# Reading a nanobody's interface with a RelE/ParE toxin

The surface this nanobody covers combines a short strand with a helical face, where hydrophobic side chains lie among lysines and other charged groups. It belongs to a type II toxin-antitoxin system RelE/ParE family toxin from the Patescibacteria group.

Target sequence: MVYKFVLTKQAATDLRSLEKETVKRILKKLIWFEKQSEPLHYAKRLREPAAGDVRFRIGDYRAIALINHKQKRIEIVQIGHRREIYL

Starting nanobody: QVQLVESGGGLVQTGGSLRLSCAASGRTFSITGMGWFRQAPGKEREFVSSIVPSVGYTFYANSVKGRFTISRDNAKNTVYLQMNSLKAEDTAVYYCAAALSLGGAFDSAEDYDYWGQGTQVTVSS

Here is the predicted structure of the unmutated complex.
């Protein structure tokens, strides 16, 4: 079962507001998650109401994602610092 | 479906420059990463450069850093590889690749979903 990670426009906008080295680290970790046999093992489920289905931890940053089971995609909808990203 | 067409290859002298283009068509809004790979005769296909178009962040193989620049135009459907200070070892068929996931934002050919047919670059002394 293979899920592919994609960035939404909002997530791309979030990344553009961050320092270059931080963006590089976040992208490398998201790719690392994607390559795992069960990427969602590294995610925590979010309770309603929430901006997404799950969140991933990347150091001090969080990536909020929607799971598209039909298309086998994990859609990153928001990326932010843990102190600035509330569900 | 995505189709990729490379252009801009040719014969150039050592120290010269070439600019490769890769035009993407079809369902291009689903492309998450684009890259360039190259293959010399008798060698495995190797990573050259990639870009995450939505963020504009770029990655380079160590062998081309400082000499090659990947970029895209505002249309989002075309990426370029500006190749400066060319060396004989840069001689290869250059392939454009596109990926539907973040895996293709990096240096593994297996993470790319679509490939062009290639364009020959020959660097002579």
């Amino acid at each position: 079962m293979v899920y592919k990670f994609v960035l939404t426009k909002q997530a791309a906008t979030d990344l553009r507001s961050l320092e270059k080295e931080t963006v590089k680290r976040i992208l490398k970790k998201l790719i690392w998650f994607e390559k795992q046999s069960e990427p969602l093992h590294y995610a925590k489920r979010l309770r309603e109401p929430a901006a997404g289905d799950v969140r991933f931890r990347i150091g001090d940053y969080r990536a909020i994602a929607l799971i598209n089971h039909k298309q086998k995609r994990i859609e990153i909808v928001q990326i932010g610092h843990r102190r600035e990203i509330y569900l | 479906q995505v189709q990729l067409v490379e252009s801009g290859g040719g014969l150039v002298q050592t120290g010269g420059s070439l600019r490769l283009s890769c035009a993407a068509s079809g369902r291009t809004f689903s492309i998450t990463g684009m890259g360039w790979f190259r293959q010399a005769p008798g060698k495995e296909r190797e990573f050259v450069s990639s870009i995450v178009p939505s963020v504009g962040y770029t990655f380079y193989a160590n062998s081309v850093k400082g000499r090659f620049t990947i970029s895209r135009d505002n249309a989002k459907n075309t990426v370029y590889l500006q190749m400066n200070s060319l060396k004989a070892e840069d001689t290869a068929v250059y392939y454009c690749a596109a990926a539907l996931s973040l895996g293709g934002a990096f240096d593994s050919a297996e993470d790319y979903d679509y490939w062009g047919q290639g364009t020959q670059v020959t660097v002579s002394s």

Numbering runs sequentially along each chain, with no antibody scheme applied. All structures and binding outcomes here come from computation, and none has been measured. Mutations are always in the nanobody, and each design is compared with the parent, the best design up to that point.

## Phe59Lys

Q: What happens when Phe59 in CDR2 becomes lysine?

A: The design is a poorer predicted binder. Phe59 rests against the target's Lys24 and Leu27, whereas the mutant has no reliable placement. Lysine probably covers the leucine less well, and it brings positive charge to an already basic helix.

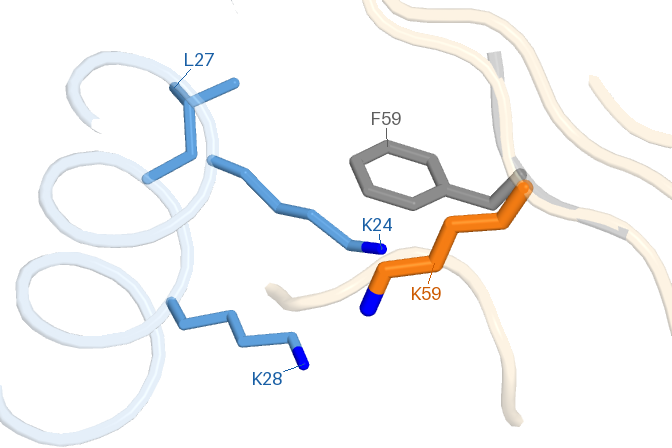
Phe59Lys overlaid on the parent's pose, with the old side chain gray, the new one orange, and target Lys24, Leu27 and Lys28 blue. These views use one predicted model apiece and draw its polar contacts as dashes; the text counts only contacts that most of the models share.

## Ser101Ala

Q: Does Ser101 in CDR3 need its hydroxyl?

A: Ser101Ala is predicted to be harmless, though no improvement, so the parent stays. Alanine keeps the packing against target Lys4 but loses the hydrogen bond to Glu34. That bond apparently contributes little.

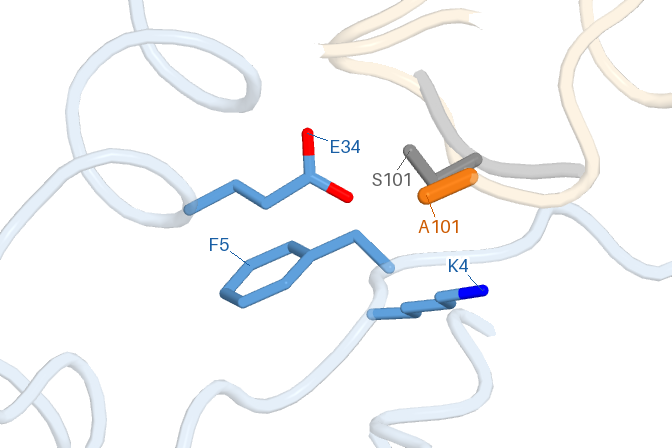
Ser101Ala with target Lys4, Phe5 and Glu34.

## Leu102Tyr

Q: How does tyrosine do in place of Leu102 in CDR3?

A: It is predicted to diminish binding. Leu102 forms a backbone-to-backbone hydrogen bond with target Phe5 and nestles among Phe5, Leu7 and Leu30. The mutant cannot be placed with confidence, perhaps because a long, polar-tipped ring fits this hydrophobic site badly.

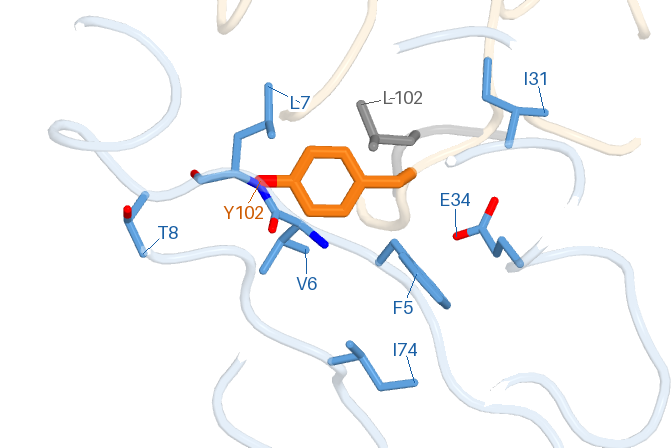
Leu102Tyr overlaid on the parent's pose, near target Phe5, Leu7, Ile31 and Glu34.

## Gly103Lys

Q: What if Gly103, next along the loop, becomes lysine?

A: This design comes out behind in the prediction. The glycine backbone hydrogen-bonds to target Glu34, and although lysine could in principle pair with that acid, no dependable pose emerges. The close approach may require glycine's small size or flexibility.

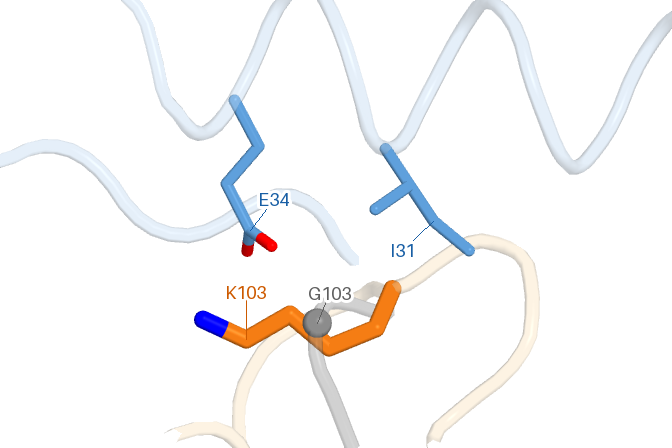
Gly103Lys overlaid on the parent's pose, beside target Ile31 and Glu34.

## Thr32Glu

Q: What does glutamate do at position 32 in CDR1?

A: Thr32Glu is predicted to boost binding, and this design becomes the parent. Threonine only grazes target Val6, while glutamate packs against it and hydrogen-bonds to the backbone of Leu7. The extra reach seems to secure the strand, outweighing the loss of a contact between nanobody Phe106 and target Ile31.

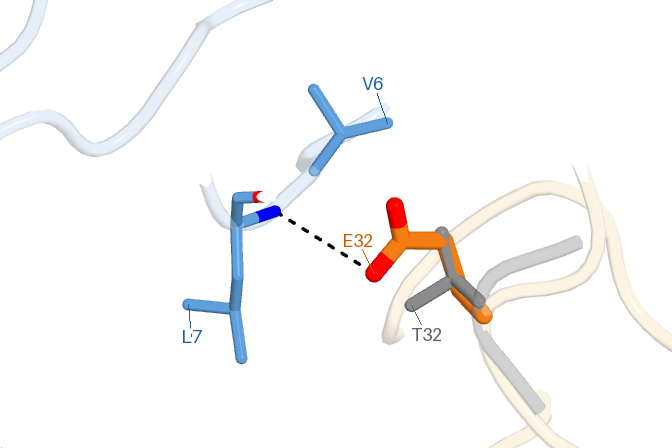
Thr32Glu with target Val6 and Leu7.

## Ala105Pro

Q: How does CDR3 respond to proline at Ala105?

A: The mutation is computed to be highly unfavorable. Ala105 has no lasting contact with the target, so lost side-chain interactions do not explain why the modelled complex becomes uncertain. Proline may distort the loop that presents Leu102 and Gly103.

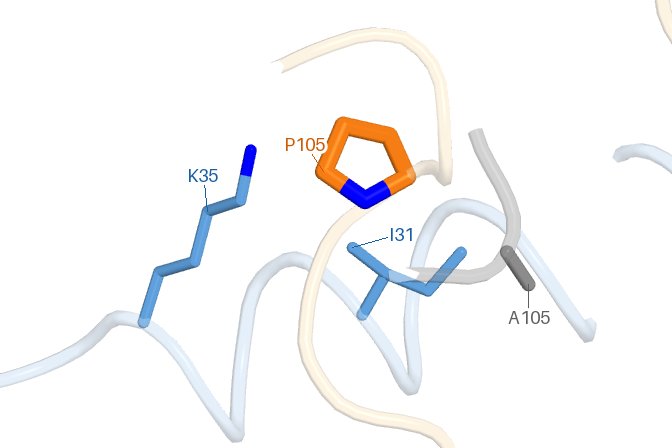
Ala105Pro overlaid on the parent's pose, near target Ile31 and Lys35.

## Leu102Pro

Q: And what about proline at Leu102?

A: Predicted binding is greatly diminished, and no convincing pose remains. Proline lacks the backbone NH used in strand pairing, which could disrupt the bond to target Phe5. It also lacks leucine's reach toward Leu7 and Leu30.

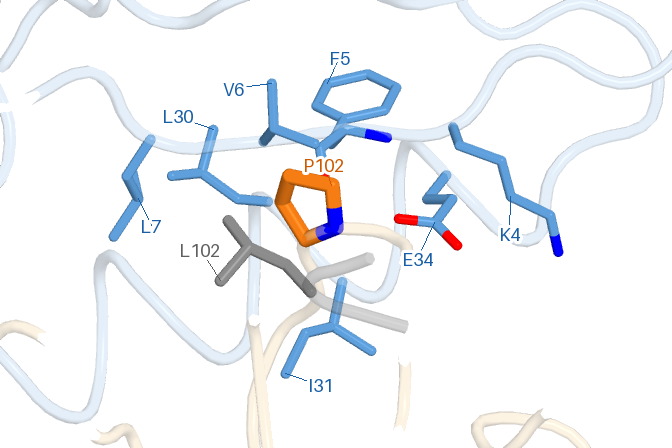
Leu102Pro overlaid on the parent's pose, with target Phe5, Leu7 and Leu30.

## Tyr57Gln + Leu102Ile

Q: What follows from glutamine at 57 in CDR2 together with isoleucine at 102?

A: The pair makes a much poorer predicted binder, with no trustworthy placement. In the parent, Tyr57 lies across target Lys20, Val23, Lys24 and Leu27. Glutamine gives up that aromatic surface, while isoleucine moves the branch point of the side chain facing Phe5, Leu7 and Leu30. Either could be responsible.

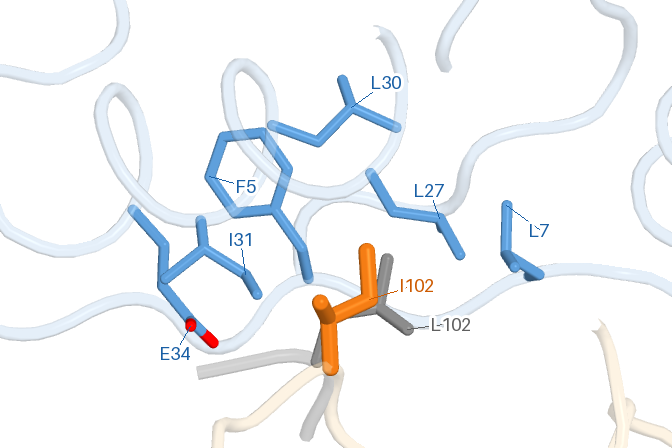
Leu102Ile with target Phe5, Leu7 and Leu30.

## Val52Lys + Leu100Ile

Q: How do lysine at 52 in CDR2 and isoleucine at 100 in CDR3 fare together?

A: They come out far behind in the prediction. Val52 brushes target Leu7 and Leu27, Leu100 brushes Val6, and the mutant's position is unresolved. A long, charged side chain may sit badly beside those leucines, but Leu100Ile could share the blame.

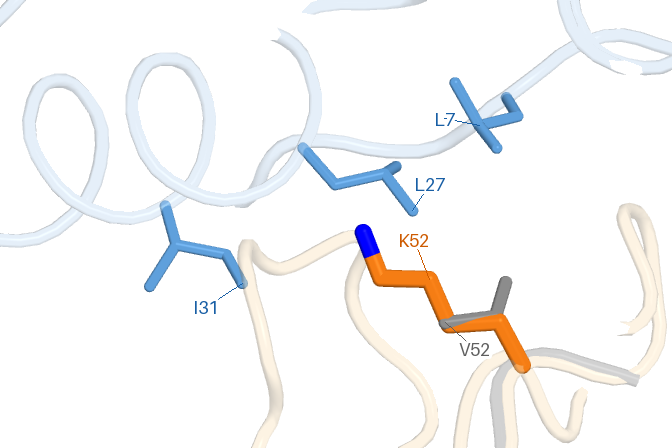
Val52Lys overlaid on the parent's pose, near target Leu7, Leu27 and Ile31.

## Ala105Ser + Ala109Pro

Q: What is the effect of serine at 105 and proline at 109, both in CDR3?

A: This is a better predicted binder, and both mutations are carried forward. Neither alanine has a steady target contact. Ser105 now lightly touches target Ile31, and Pro109 still has no steady partner, so the contacts explain little. The loop may hold its binding shape better, but neither mutation can be credited alone.

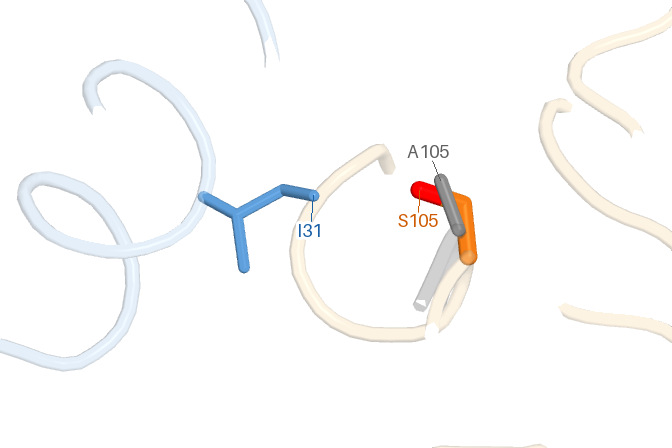
Ala105Ser beside target Ile31.

## Tyr57Ala

Q: What happens if Tyr57 is trimmed to alanine?

A: The change is predicted to be very harmful. A methyl group cannot span target Lys20, Val23, Lys24 and Leu27, and the model finds no secure arrangement. The tyrosine side chain appears to be a major anchor on the helix.

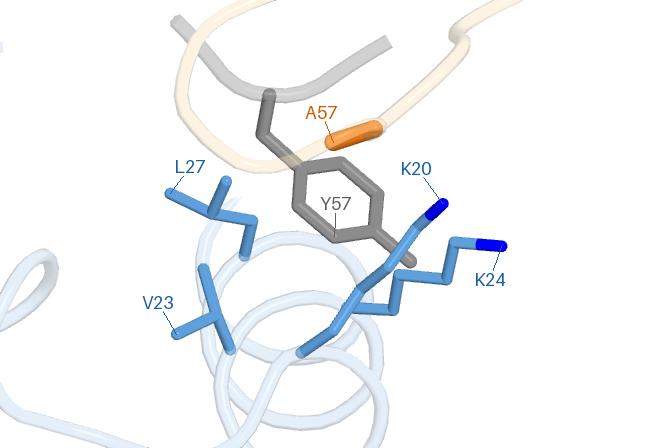
Tyr57Ala with target Lys20, Val23, Lys24 and Leu27.

## Val52Tyr + Ser108Tyr

Q: What do tyrosines do at 52 in CDR2 and 108 in CDR3?

A: Together they are computed to be strongly unfavorable, leaving the pose in doubt. Val52 just reaches target Leu7 and Leu27, while Ser108 hydrogen-bonds to Lys35. A ring could crowd the first site or break the bond at the second, and this design cannot tell us which.

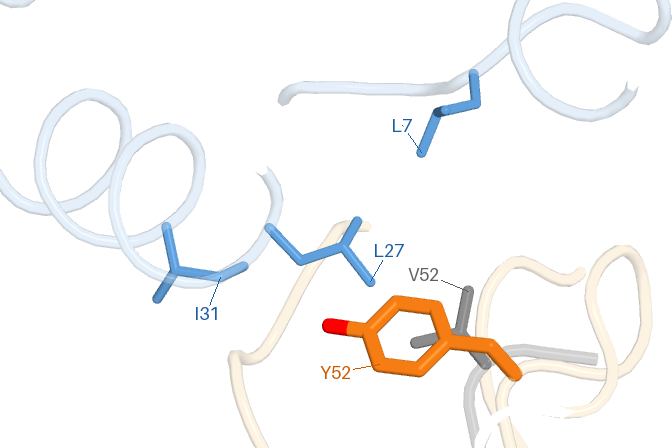
Val52Tyr near target Leu7, Leu27 and Ile31.

## Gly103Thr + Ser105Met

Q: How does CDR3 take threonine at 103 with methionine at 105?

A: The prediction puts this design far behind, without a credible pose. Both side chains grow where the loop meets the helix, Gly103 at target Glu34 and Ser105 at Ile31. Crowding at 103 would agree with Gly103Lys, though methionine may also contribute.

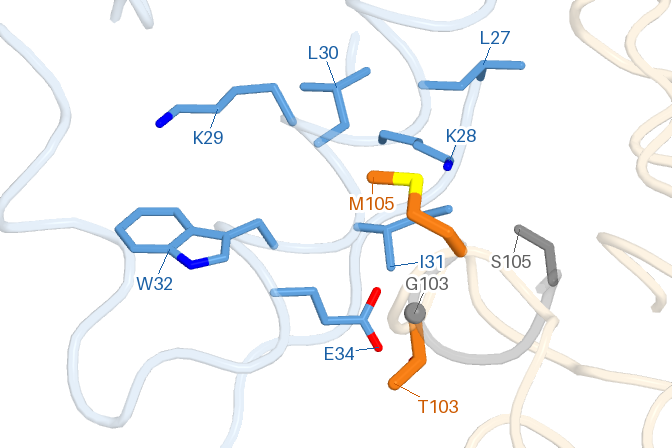
Gly103Thr + Ser105Met overlaid on the parent's pose, along target Leu27, Leu30, Ile31 and Glu34.

## Tyr57Phe + Phe106Leu

Q: What about phenylalanine at 57 and leucine at 106 in CDR3?

A: The result is a far poorer predicted binder, with an uncertain placement. Position 57 keeps its ring but loses its hydroxyl, and 106 loses the ring that leans on target Lys28. Both swaps look conservative, yet at least one is costly in this pairing, so we cannot conclude that the hydroxyl is essential.

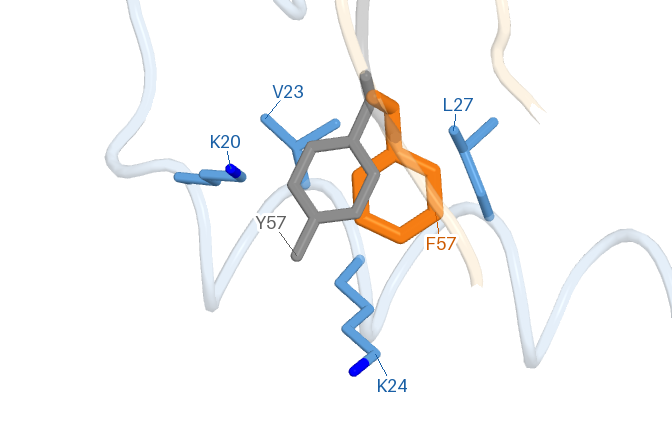
Tyr57Phe with target Lys20, Val23, Lys24 and Leu27.

## Glu32Ile + Tyr57Val

Q: What happens with branched hydrophobic side chains at both 32 and 57?

A: They are predicted to diminish binding sharply. Ile32 only skims target Val6 and Leu7, losing glutamate's hydrogen bond. Val57 still packs against Val23, Lys24 and Leu27, but misses Lys20. Target Lys24 gains a hydrogen bond from the backbone of nanobody Thr58 and packing from Phe59, which apparently fails to offset the combined losses.

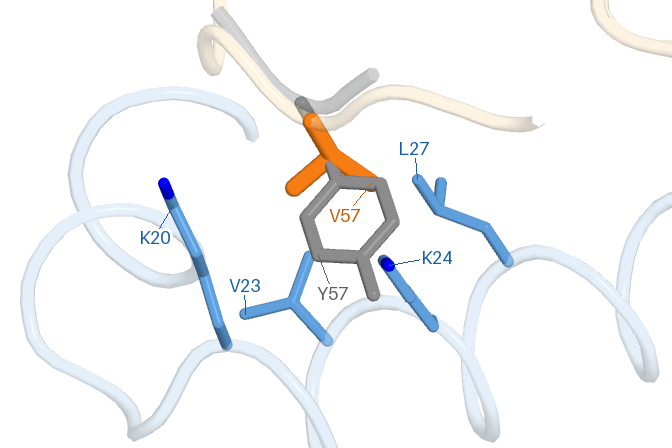
Tyr57Val with target Lys20, Val23, Lys24 and Leu27.

## Tyr57Arg

Q: How does arginine serve at position 57?

A: Tyr57Arg is predicted to be severely harmful, and the model cannot settle on a pose. Arginine is large, but it would put positive charge near target Lys20 and Lys24 and cover Val23 and Leu27 poorly. Taken with Tyr57Ala, this suggests that both size and chemistry matter here.

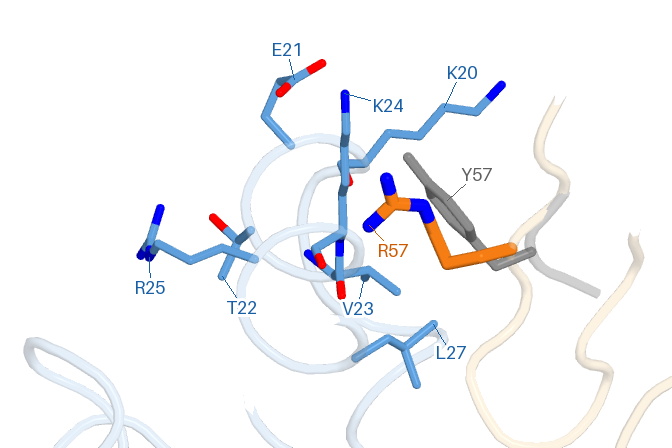
Tyr57Arg overlaid on the parent's pose, near target Lys20, Val23, Lys24 and Leu27.

## What this target wants

The best design carries Thr32Glu + Ala105Ser + Ala109Pro. It is a far better predicted binder than the starting nanobody, with moderate confidence in the modelled interface.

Final nanobody: QVQLVESGGGLVQTGGSLRLSCAASGRTFSIEGMGWFRQAPGKEREFVSSIVPSVGYTFYANSVKGRFTISRDNAKNTVYLQMNSLKAEDTAVYYCAAALSLGGSFDSPEDYDYWGQGTQVTVSS

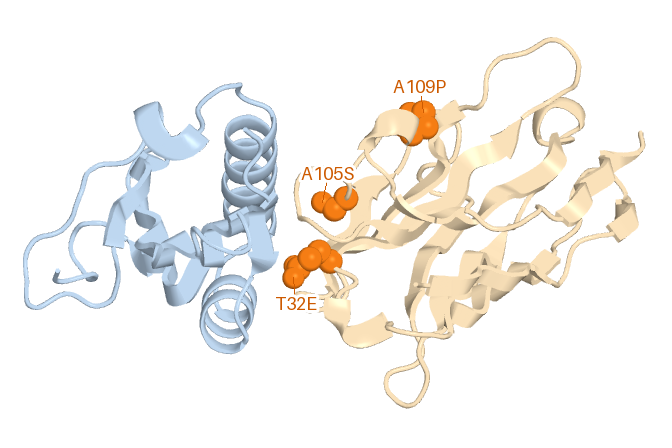
The final complex, with the target pale blue, the nanobody pale orange, and side chains that differ from the start as orange spheres.

Along the target's strand, the predictions favor Leu102, which pairs with the Phe5 backbone and packs among hydrophobic side chains, and Glu32, which reaches the Leu7 backbone. The hydroxyl at 101 appears dispensable.

On the helical face, they favor Tyr57 and Phe59, whose rings cover nonpolar residues and lysine stems, and glycine at 103 beside target Glu34. Ser105 and Pro109 are favored as a pair. The best model also keeps Ser54 bonded to target Arg16, Val55 against Ala12 and Leu15, Phe106 against Lys28, and Ser108 and Asp111 paired with Lys35, though none of these is tested alone.

The predictions argue against positive charge at 57, 59 or 103, trimming Tyr57, tyrosine or proline at 102, and proline at 105. Enlarging Val52 also looks risky, although that evidence comes only from paired mutations.